Researcher: How does a binder hold a small nonpolar helical patch flanked by charged loops? That is the problem this site on a bacterial phosphatidylinositol kinase poses for our nanobody.

The target sequence is: MRSARILNHGQVAGLLEELLDGTFRFSYDPMYLASDKPPISLTLPKSEGPFVAPTLFPYFFGLLSEGSARELQVQTLNIDEDDTFGLLVATGEDTVGSVSIERLT

The starting nanobody is: EVQLQESGGGLVQAGGSLRLSCAASGSLPDFGLGGWYRQAPGKQREVVAVILRDGTTRYVDSVKGRFTISRDNAKNTVYLQMNSLKPEDTAVYYCNVREEGNFGVQEWGKGTLVTVSS

A model of the two together, with the target as the first chain:
């Protein structure tokens, strides 16, 4: 299981997990839920319960590098091209828009 | 729509304790998140403590170890036990409860004043 902390404008917004069976789980941080800050995506509305999907959520998938930039990451970082979690962490180390991603495990 | 009544504020000396209560009234469905917030003079309102339906709690760093949030689901009531109070805790304290899936902007009540003297 791999996990990453999702930050929005430097504030922890939630936790993204890749489970052992390859499914993904996203949970908002309770302090973020309590705040008046917007959801990170319209497809991930603020909710108490976790979101679960068989593949990386579309919002996060959209943050991944594409084309030659993605190919360079695959080659240079030795990340499988299908390892969307690994690619996300590699891409998200720098802030993308207001969102940044911090690998935890 | 939930109607909320904060109570339990007052004047207390540093090192003292207070217990705040937030009673929800009306036709209240099972709420998913309860929270306490505070606004000191000249500052923005901040989240102090949060409790989820499953009992998960979170606190702002400045109150960790001193404040405890709790809830009584049968009474739709949220509490904030404040121990080892400091002058920096002086603020108007507000509560809010939110139904599961309804975490949008909400109107605030008058709150309850907590004054901590040195």
């Amino acid at each position: 299981m791999r996990s990453a902390r999702i930050l929005n404008h430097g504030q922890v917004a939630g936790l993204l997990e890749e489970l052992l069976d390859g499914t993904f789980r996203f949970s908002y941080d309770p302090m973020y839920l309590a705040s008046d800050k917007p959801p990170i995506s319209l497809t991930l509305p603020k909710s108490e319960g976790p979101f679960v999907a068989p593949t990386l959520f579309p919002y996060f998938f959209g943050l991944l590098s594409e084309g030659s930039a993605r190919e360079l990451q695959v080659q240079t970082l030795n990340i499988d091209e299908d390892d969307t979690f690994g690619l996300l962490v590699a891409t998200g180390e720098d802030t993308v828009g207001s969102v940044s991603i911090e690998r935890l495990t | 729509e939930v109607q909320l009544q904060e109570s339990g504020g007052g004047l207390v000396q540093a090192g003292g304790s207070l217990r705040l209560s937030c009673a929800a009234s009306g036709s209240l469905p099972d709420f998913g998140l309860g929270g306490w917030y505070r606004q000191a003079p000249g500052k923005q309102r901040e989240v102090v403590a949060v409790i989820l339906r499953d009992g998960t709690t979170r606190y702002v760093d400045s109150v960790k170890g001193r404040f405890t949030i709790s809830r009584d689901n049968a009474k739709n009531t949220v509490y904030l036990q404040m121990n080892s109070l400091k002058p920096e805790d002086t603020a108007v304290y507000y509560c809010n409860v939110r139904e599961e899936g309804n975490f949008g902007v909400q109107e605030w009540g008058k709150g309850t004043l907590v004054t901590v003297s040195s």

Modeller: All structures and binding effects here are computed, not measured. Numbering is sequential along each chain. Initially, binder Leu33 in CDR1, framework Tyr37 and Val47, and CDR2 residues Val50, Leu52 and Arg58 cover the target's helical Pro30, Met31, Leu33 and Ala34. In CDR3, Arg98 hydrogen-bonds to the backbone of target Ala34, while Glu100 and Phe103 reach the target's Lys46 to Glu48 loop.

Researcher: For the first trial, predict the consequence of binder Val105 to Pro for target engagement.

Modeller: Probably stronger engagement, so this becomes the current lead. Neither residue at this CDR3 position keeps a contact with the target, and binder Arg98 loses its hydrogen bond to target Ala34. Proline may stiffen the loop, but the contacts don't explain the gain.

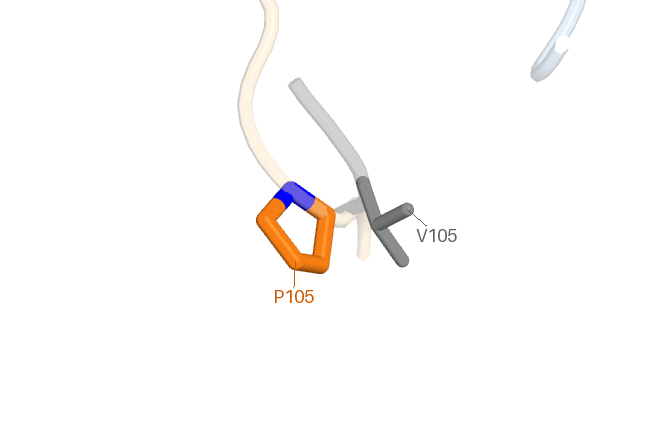
Binder Val105 to Pro, with no target residue near enough to draw; close-ups show old side chains in gray, new ones in orange and target residues in blue. In every panel, a dashed line is a polar contact in that particular model; the discussion ignores those that don't recur across predictions.

Researcher: Would swapping the current lead for the Asn102 to Asp variant improve our hit?

Modeller: No, a predicted setback. This CDR3 residue has no lasting contact in either form, but the binder shifts: its Leu33, Val47 and Glu100 lose target Leu33, Ser35 and Glu48, respectively. The cost appears indirect.

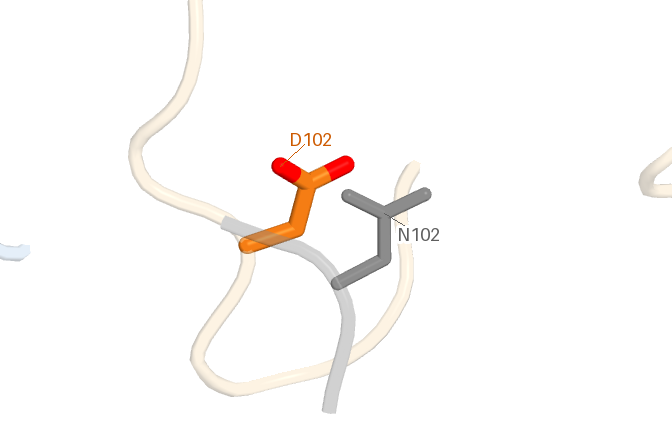
Binder Asn102 to Asp, with the old binder overlaid on the new pose and no target residue within range.

Researcher: Would Leu52 to Pro, Arg58 to Trp and Tyr59 to Val together strengthen the binder's grip?

Modeller: No, the modelled grip is far weaker, and the binder sits differently. Its residue 52 moves from target Pro30 to Met31, and residue 59 loses a faint touch on Met31. Residue 58 leaves both for target Leu33 and Ala34, hydrogen-bonding to the Leu33 backbone. No single one of these CDR2 mutations can be blamed.

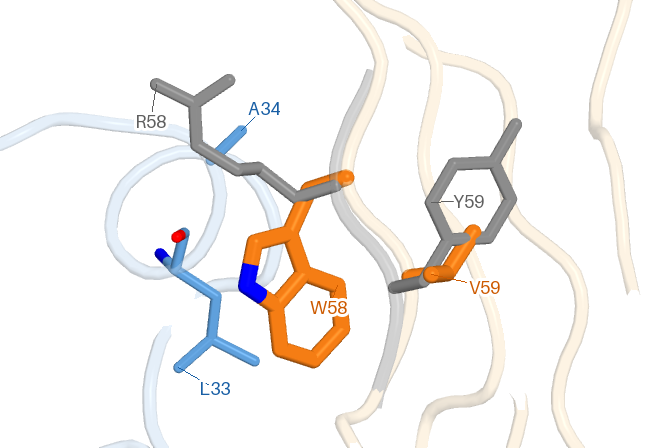
Binder Arg58 to Trp and Tyr59 to Val with target Leu33 and Ala34, the old binder overlaid on the new pose.

Researcher: What's Gly101 to Lys likely to do to binding?

Modeller: Likely diminish it. The backbone of this CDR3 glycine hydrogen-bonds to target Glu48, whereas lysine finds no stable partner. Binder Phe103 also loses Glu48, and Arg98 comes near the like-charged target Lys46. A new salt bridge from binder Arg53 to Glu48 apparently cannot compensate.

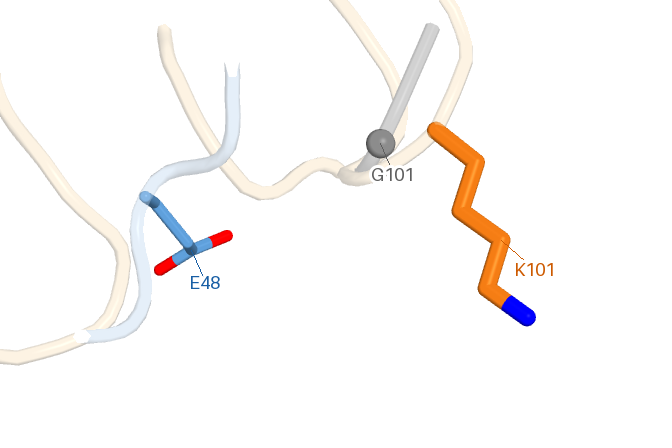
Binder Gly101 to Lys with target Glu48.

Researcher: What is the expected binding outcome of Val50 to Gly?

Modeller: Probably greatly diminished binding. This CDR2 valine rests against target Pro30, Met31 and Ala34, and with glycine the binder cannot be placed reliably. Removing the side chain plausibly hollows out the nonpolar centre of the interface.

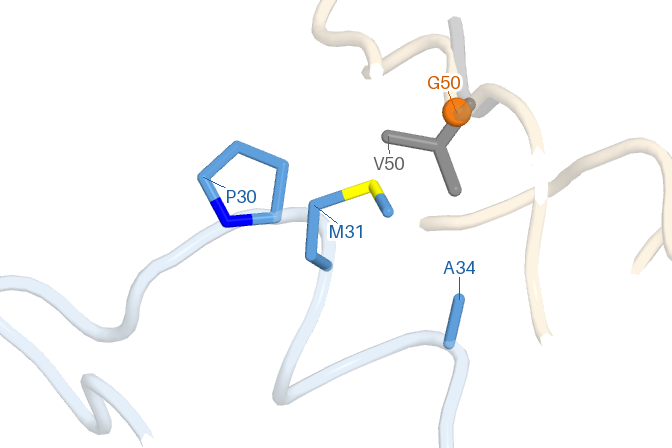
Binder Val50 to Gly, overlaid on the earlier pose, with target Pro30, Met31 and Ala34.

Researcher: Predict the consequence of Gly32 to Leu, Asp54 to Gly and Arg58 to Asp for engagement.

Modeller: Probably stronger engagement, and all three join the current lead. In CDR1, Gly32 only grazes target Glu48, while Leu32 lies against Ser47 and Glu48. Binder Asp54 has no stable partner, but the Gly54 backbone hydrogen-bonds to Glu48. Asp58 keeps arginine's contacts with target Pro30 and Met31, despite the nearby negative Asp29.

The pose shifts too. Binder Leu52 gains target Leu33 and Glu48, Arg98 regains its bond to Ala34, and binder Glu100 leaves Glu48. Surrounding Glu48 with fewer acids may help, though this trial cannot apportion credit.

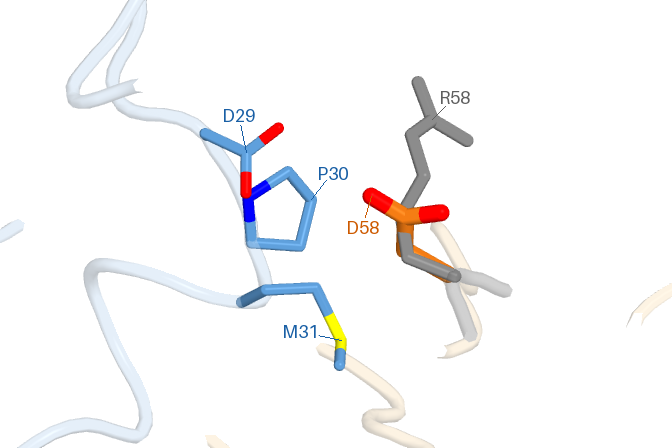
Binder Arg58 to Asp with target Asp29, Pro30 and Met31.

Researcher: Would a variant with binder Leu33 to Tyr, Val50 to Tyr and Arg98 to Ser improve our hit?

Modeller: No, a large predicted setback, with no dependable placement on the target. In the current lead, the leucine and valine cover the target helix, while Arg98 bonds to the backbone of target Ala34 and Ser35 and forms a salt bridge with Asp36. Tyrosines may crowd the helix, and serine lacks arginine's reach and charge, but these effects are entangled.

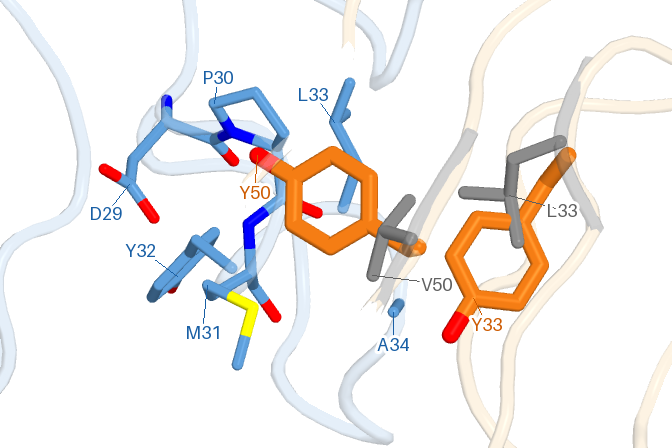
Binder Val50 to Tyr and Leu33 to Tyr, overlaid on the earlier pose, with target Asp29 through Ala34.

Researcher: Would Phe103 to Asp strengthen the grip?

Modeller: No, predicted binding stays roughly where it is, and the current lead stands. The ring lies along target Lys37, Pro38, Pro39 and Lys46, whereas aspartate merely brushes Asp36. Binder Gly104 loses its backbone bond to Asp36, and Val47 gains target Ser35. The ring's contacts seem to contribute less than their extent suggests.

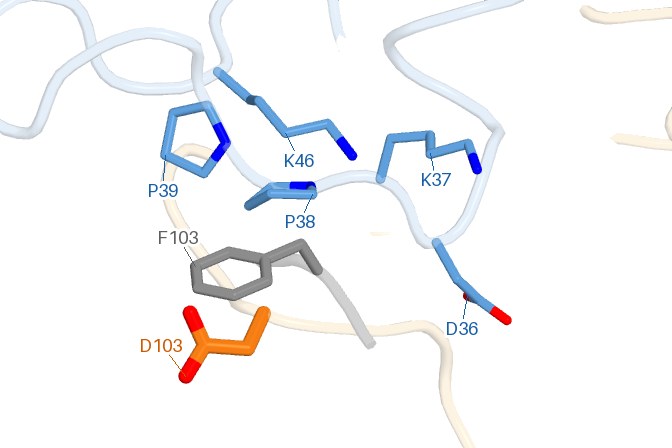
Binder Phe103 to Asp with target Asp36 through Pro39 and Lys46.

Researcher: What are Leu52 to Ile, Tyr59 to Trp and Gly104 to Ser likely to do to binding?

Modeller: Likely diminish it sharply. Ile52 keeps target Pro30 but loses Leu33 and Glu48, residue 59 still just grazes Met31, and Ser104 loses the backbone bond with Asp36. Binder Gly54's bond to Glu48 also goes. Isoleucine branches nearer the backbone than leucine and may fit less well, although the other mutations could be responsible.

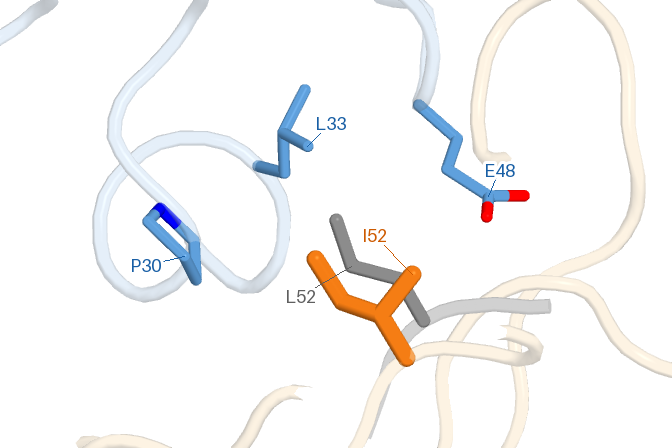
Binder Leu52 to Ile with target Pro30, Leu33 and Glu48.

Researcher: What is the expected outcome of Arg53 to Thr, Glu99 to Pro and Glu100 to Tyr?

Modeller: Probably much diminished binding. Residue 53 loses a glancing contact with target Glu48, residue 99 has no regular partner either way, and residue 100 moves from Ser47 to Glu48. Binder Leu32 loses target Ser47, Leu52 loses target Leu33, and Gly54 loses its hydrogen bond. Together, the mutations seem to disturb the arrangement around Glu48.

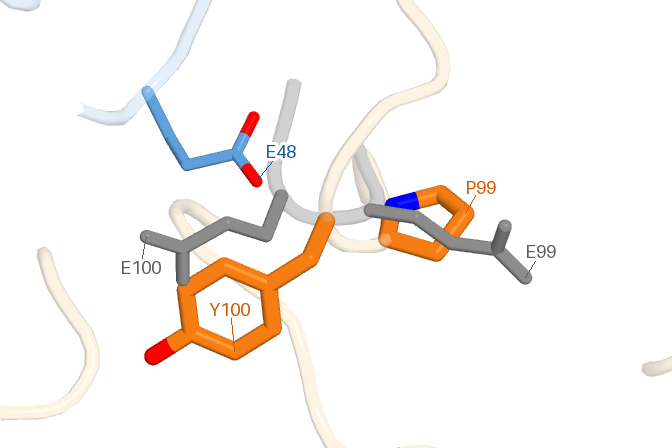
Binder Glu100 to Tyr and Glu99 to Pro with target Glu48, the old binder overlaid on the new pose.

Researcher: Predict the consequence of Asn102 to Asp again, now on this lead.

Modeller: Probably no change in engagement, so it isn't kept. Both residues only skim target Lys46, and no salt bridge forms. Since this mutation sets the earlier lead back, its effect appears to depend on the surrounding design.

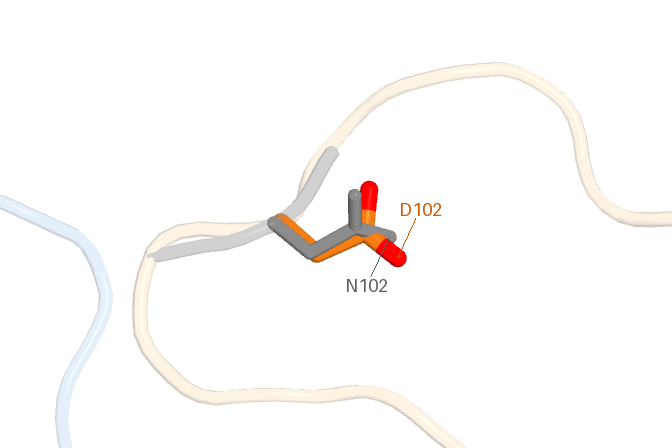
Binder Asn102 to Asp, with no target residue near enough to draw.

Researcher: Would switching to Val50 to Ile, Leu52 to Asn and Gly55 to Trp improve our hit?

Modeller: No, a major setback is predicted. Ile50 keeps target Pro30 and Met31 but loses Ala34, Asn52 holds none of leucine's contacts, and Trp55 gives up a light touch on Glu48. Binder Gly54's hydrogen bond disappears as well. CDR2 probably fits the helix less well, though no mutation is isolated.

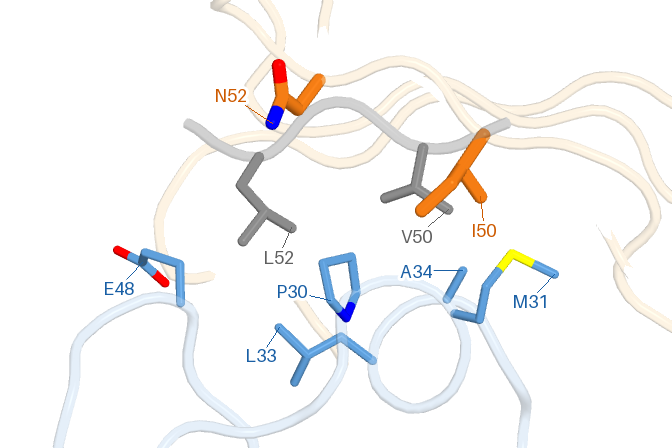
Binder Val50 to Ile and Leu52 to Asn with target Pro30, Met31, Leu33, Ala34 and Glu48.

Researcher: Would Pro29 to Ser strengthen how the binder grips the target?

Modeller: Yes, it strengthens predicted binding and enters the current lead. Neither residue at this CDR1 position holds the target, and binder Phe103 loses target Lys46. Serine might let the loop settle more comfortably, but the contacts offer no explanation.

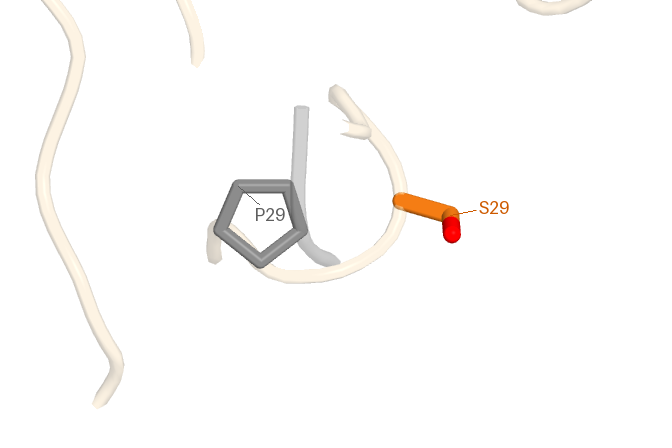
Binder Pro29 to Ser, with the old binder overlaid on the new pose and no target residue within range.

Researcher: What's Arg98 to Tyr likely to do to binding?

Modeller: Likely diminish it greatly. Arginine touches target Ala34, hydrogen-bonds to the Ser35 backbone and pairs with Asp36, while tyrosine offers only a hydrogen bond to the Ala34 backbone. Binder Gly101 also loses its backbone bond with target Lys46, and Phe103 leaves Pro38 and Pro39. Arginine's reach and charge plausibly anchor CDR3, even with the positive Lys46 nearby.

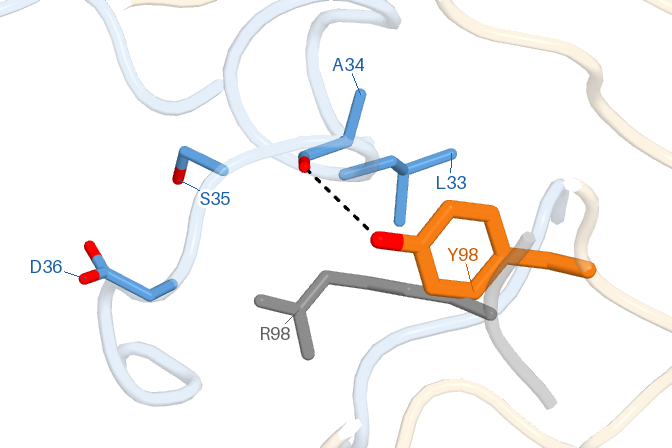
Binder Arg98 to Tyr with target Leu33 through Asp36.

Researcher: What is the expected outcome of Leu32 to Met, Arg98 to Thr and Gly101 to Arg?

Modeller: Probably diminished binding. Met32 keeps target Ser47 and Glu48 and adds Leu33, while Arg101 keeps the backbone bond with Lys46 and adds Pro45. Thr98, however, only brushes target Leu33, giving up the Ser35 bond and Asp36 salt bridge, and binder Gly104 loses Asp36 too. Losing arginine is a plausible cause, given the previous trial, but isn't isolated here.

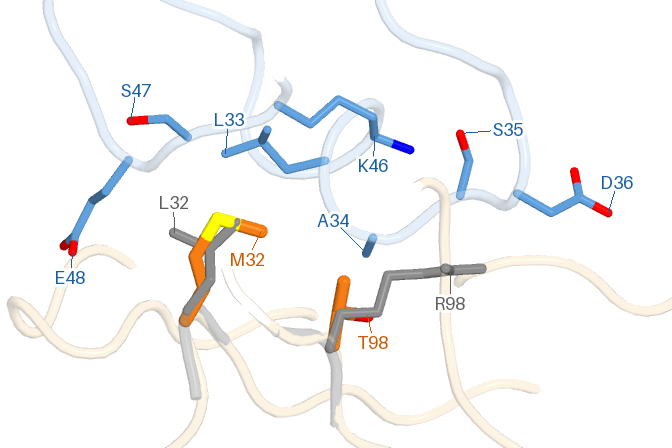
Binder Leu32 to Met and Arg98 to Thr with target Leu33 through Asp36 and Lys46 through Glu48.

Researcher: Predict the consequence of Phe103 to Trp for engagement.

Modeller: Probably no change, so phenylalanine stays. Both rings rest on target Lys37, Pro38 and Pro39. With aspartate also tolerated, this position seems undemanding.

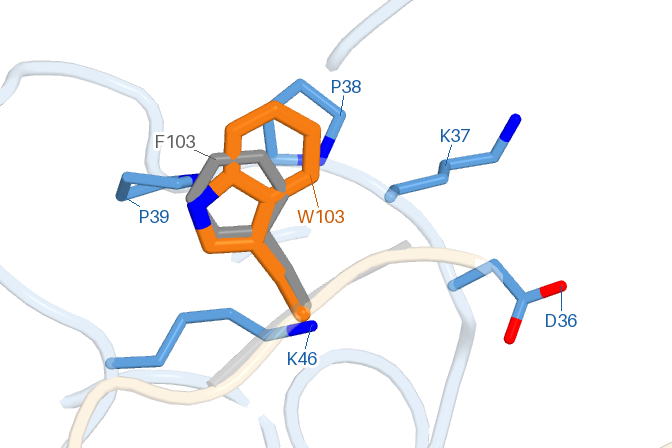
Binder Phe103 to Trp with target Asp36 through Pro39 and Lys46.

Researcher: Would a variant with Leu32 to Ser, Leu52 to Glu and Gly54 to Ile improve on the current lead?

Modeller: No, a severe predicted setback. Ser32 hydrogen-bonds to target Glu48 but loses Ser47, Glu52 retains only Pro30, and Ile54 loses the backbone bond to Glu48. Binder Val50 and Arg98 also stop resting against target Ala34. Lost nonpolar surface and an added acid near Glu48 may both contribute.

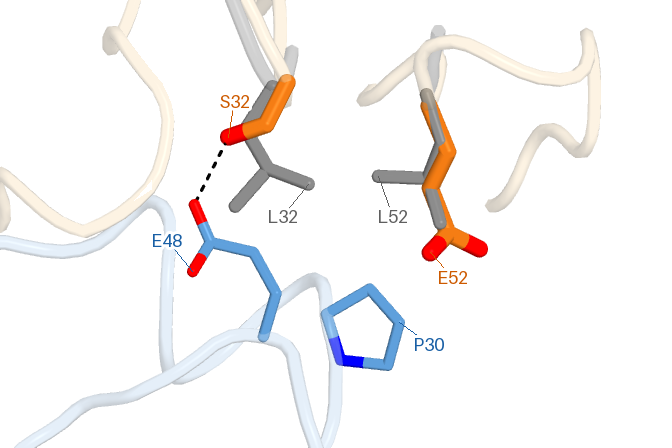
Binder Leu32 to Ser and Leu52 to Glu with target Pro30 and Glu48, the old binder overlaid on the new pose.

Researcher: Which design comes out best?

Modeller: The one carrying Pro29 to Ser, Gly32 to Leu, Asp54 to Gly, Arg58 to Asp and Val105 to Pro. Its predicted binding is far better than the starting design's, and its interface is modelled with confidence.

Its sequence is: EVQLQESGGGLVQAGGSLRLSCAASGSLSDFLLGGWYRQAPGKQREVVAVILRGGTTDYVDSVKGRFTISRDNAKNTVYLQMNSLKPEDTAVYYCNVREEGNFGPQEWGKGTLVTVSS

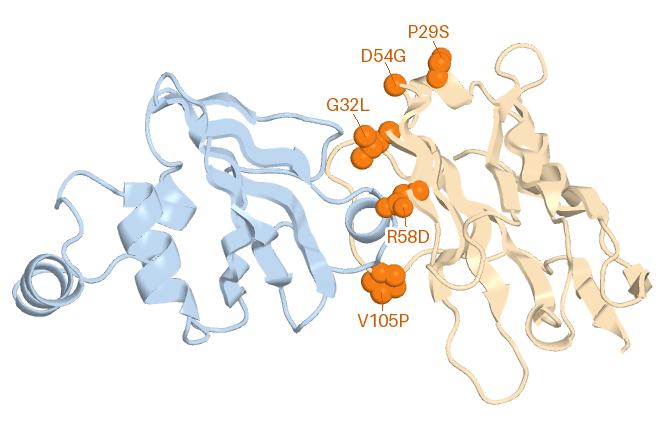
The final complex, with the target pale blue, the binder pale orange and side chains that differ from the start as orange spheres.

Researcher: So what does this target want from a binder?

Modeller: The predictions favor compact nonpolar side chains over target Pro30, Met31, Leu33 and Ala34, supplied by binder Leu33, Val47, Val50 and Leu52, with Tyr37 bonding to the helix backbone. They also favor a long, positive Arg98 reaching target Ser35 and Asp36. Val50 and Arg98 have the clearest support, from single mutations.

Around target Glu48, they favor binder Leu32, Leu52 and the Gly54 backbone, though that evidence comes from combined mutations. Binder Gly101 and Gly104 add backbone bonds to target Lys46 and Asp36. Binder Ser29 and Pro105 appear to help indirectly, and position 103 tolerates varied chemistry.

The predictions argue against stripping the side chain from position 50, replacing Arg98 or putting lysine at 101. They also disfavor combinations that replace Leu52, even with a residue as similar as isoleucine.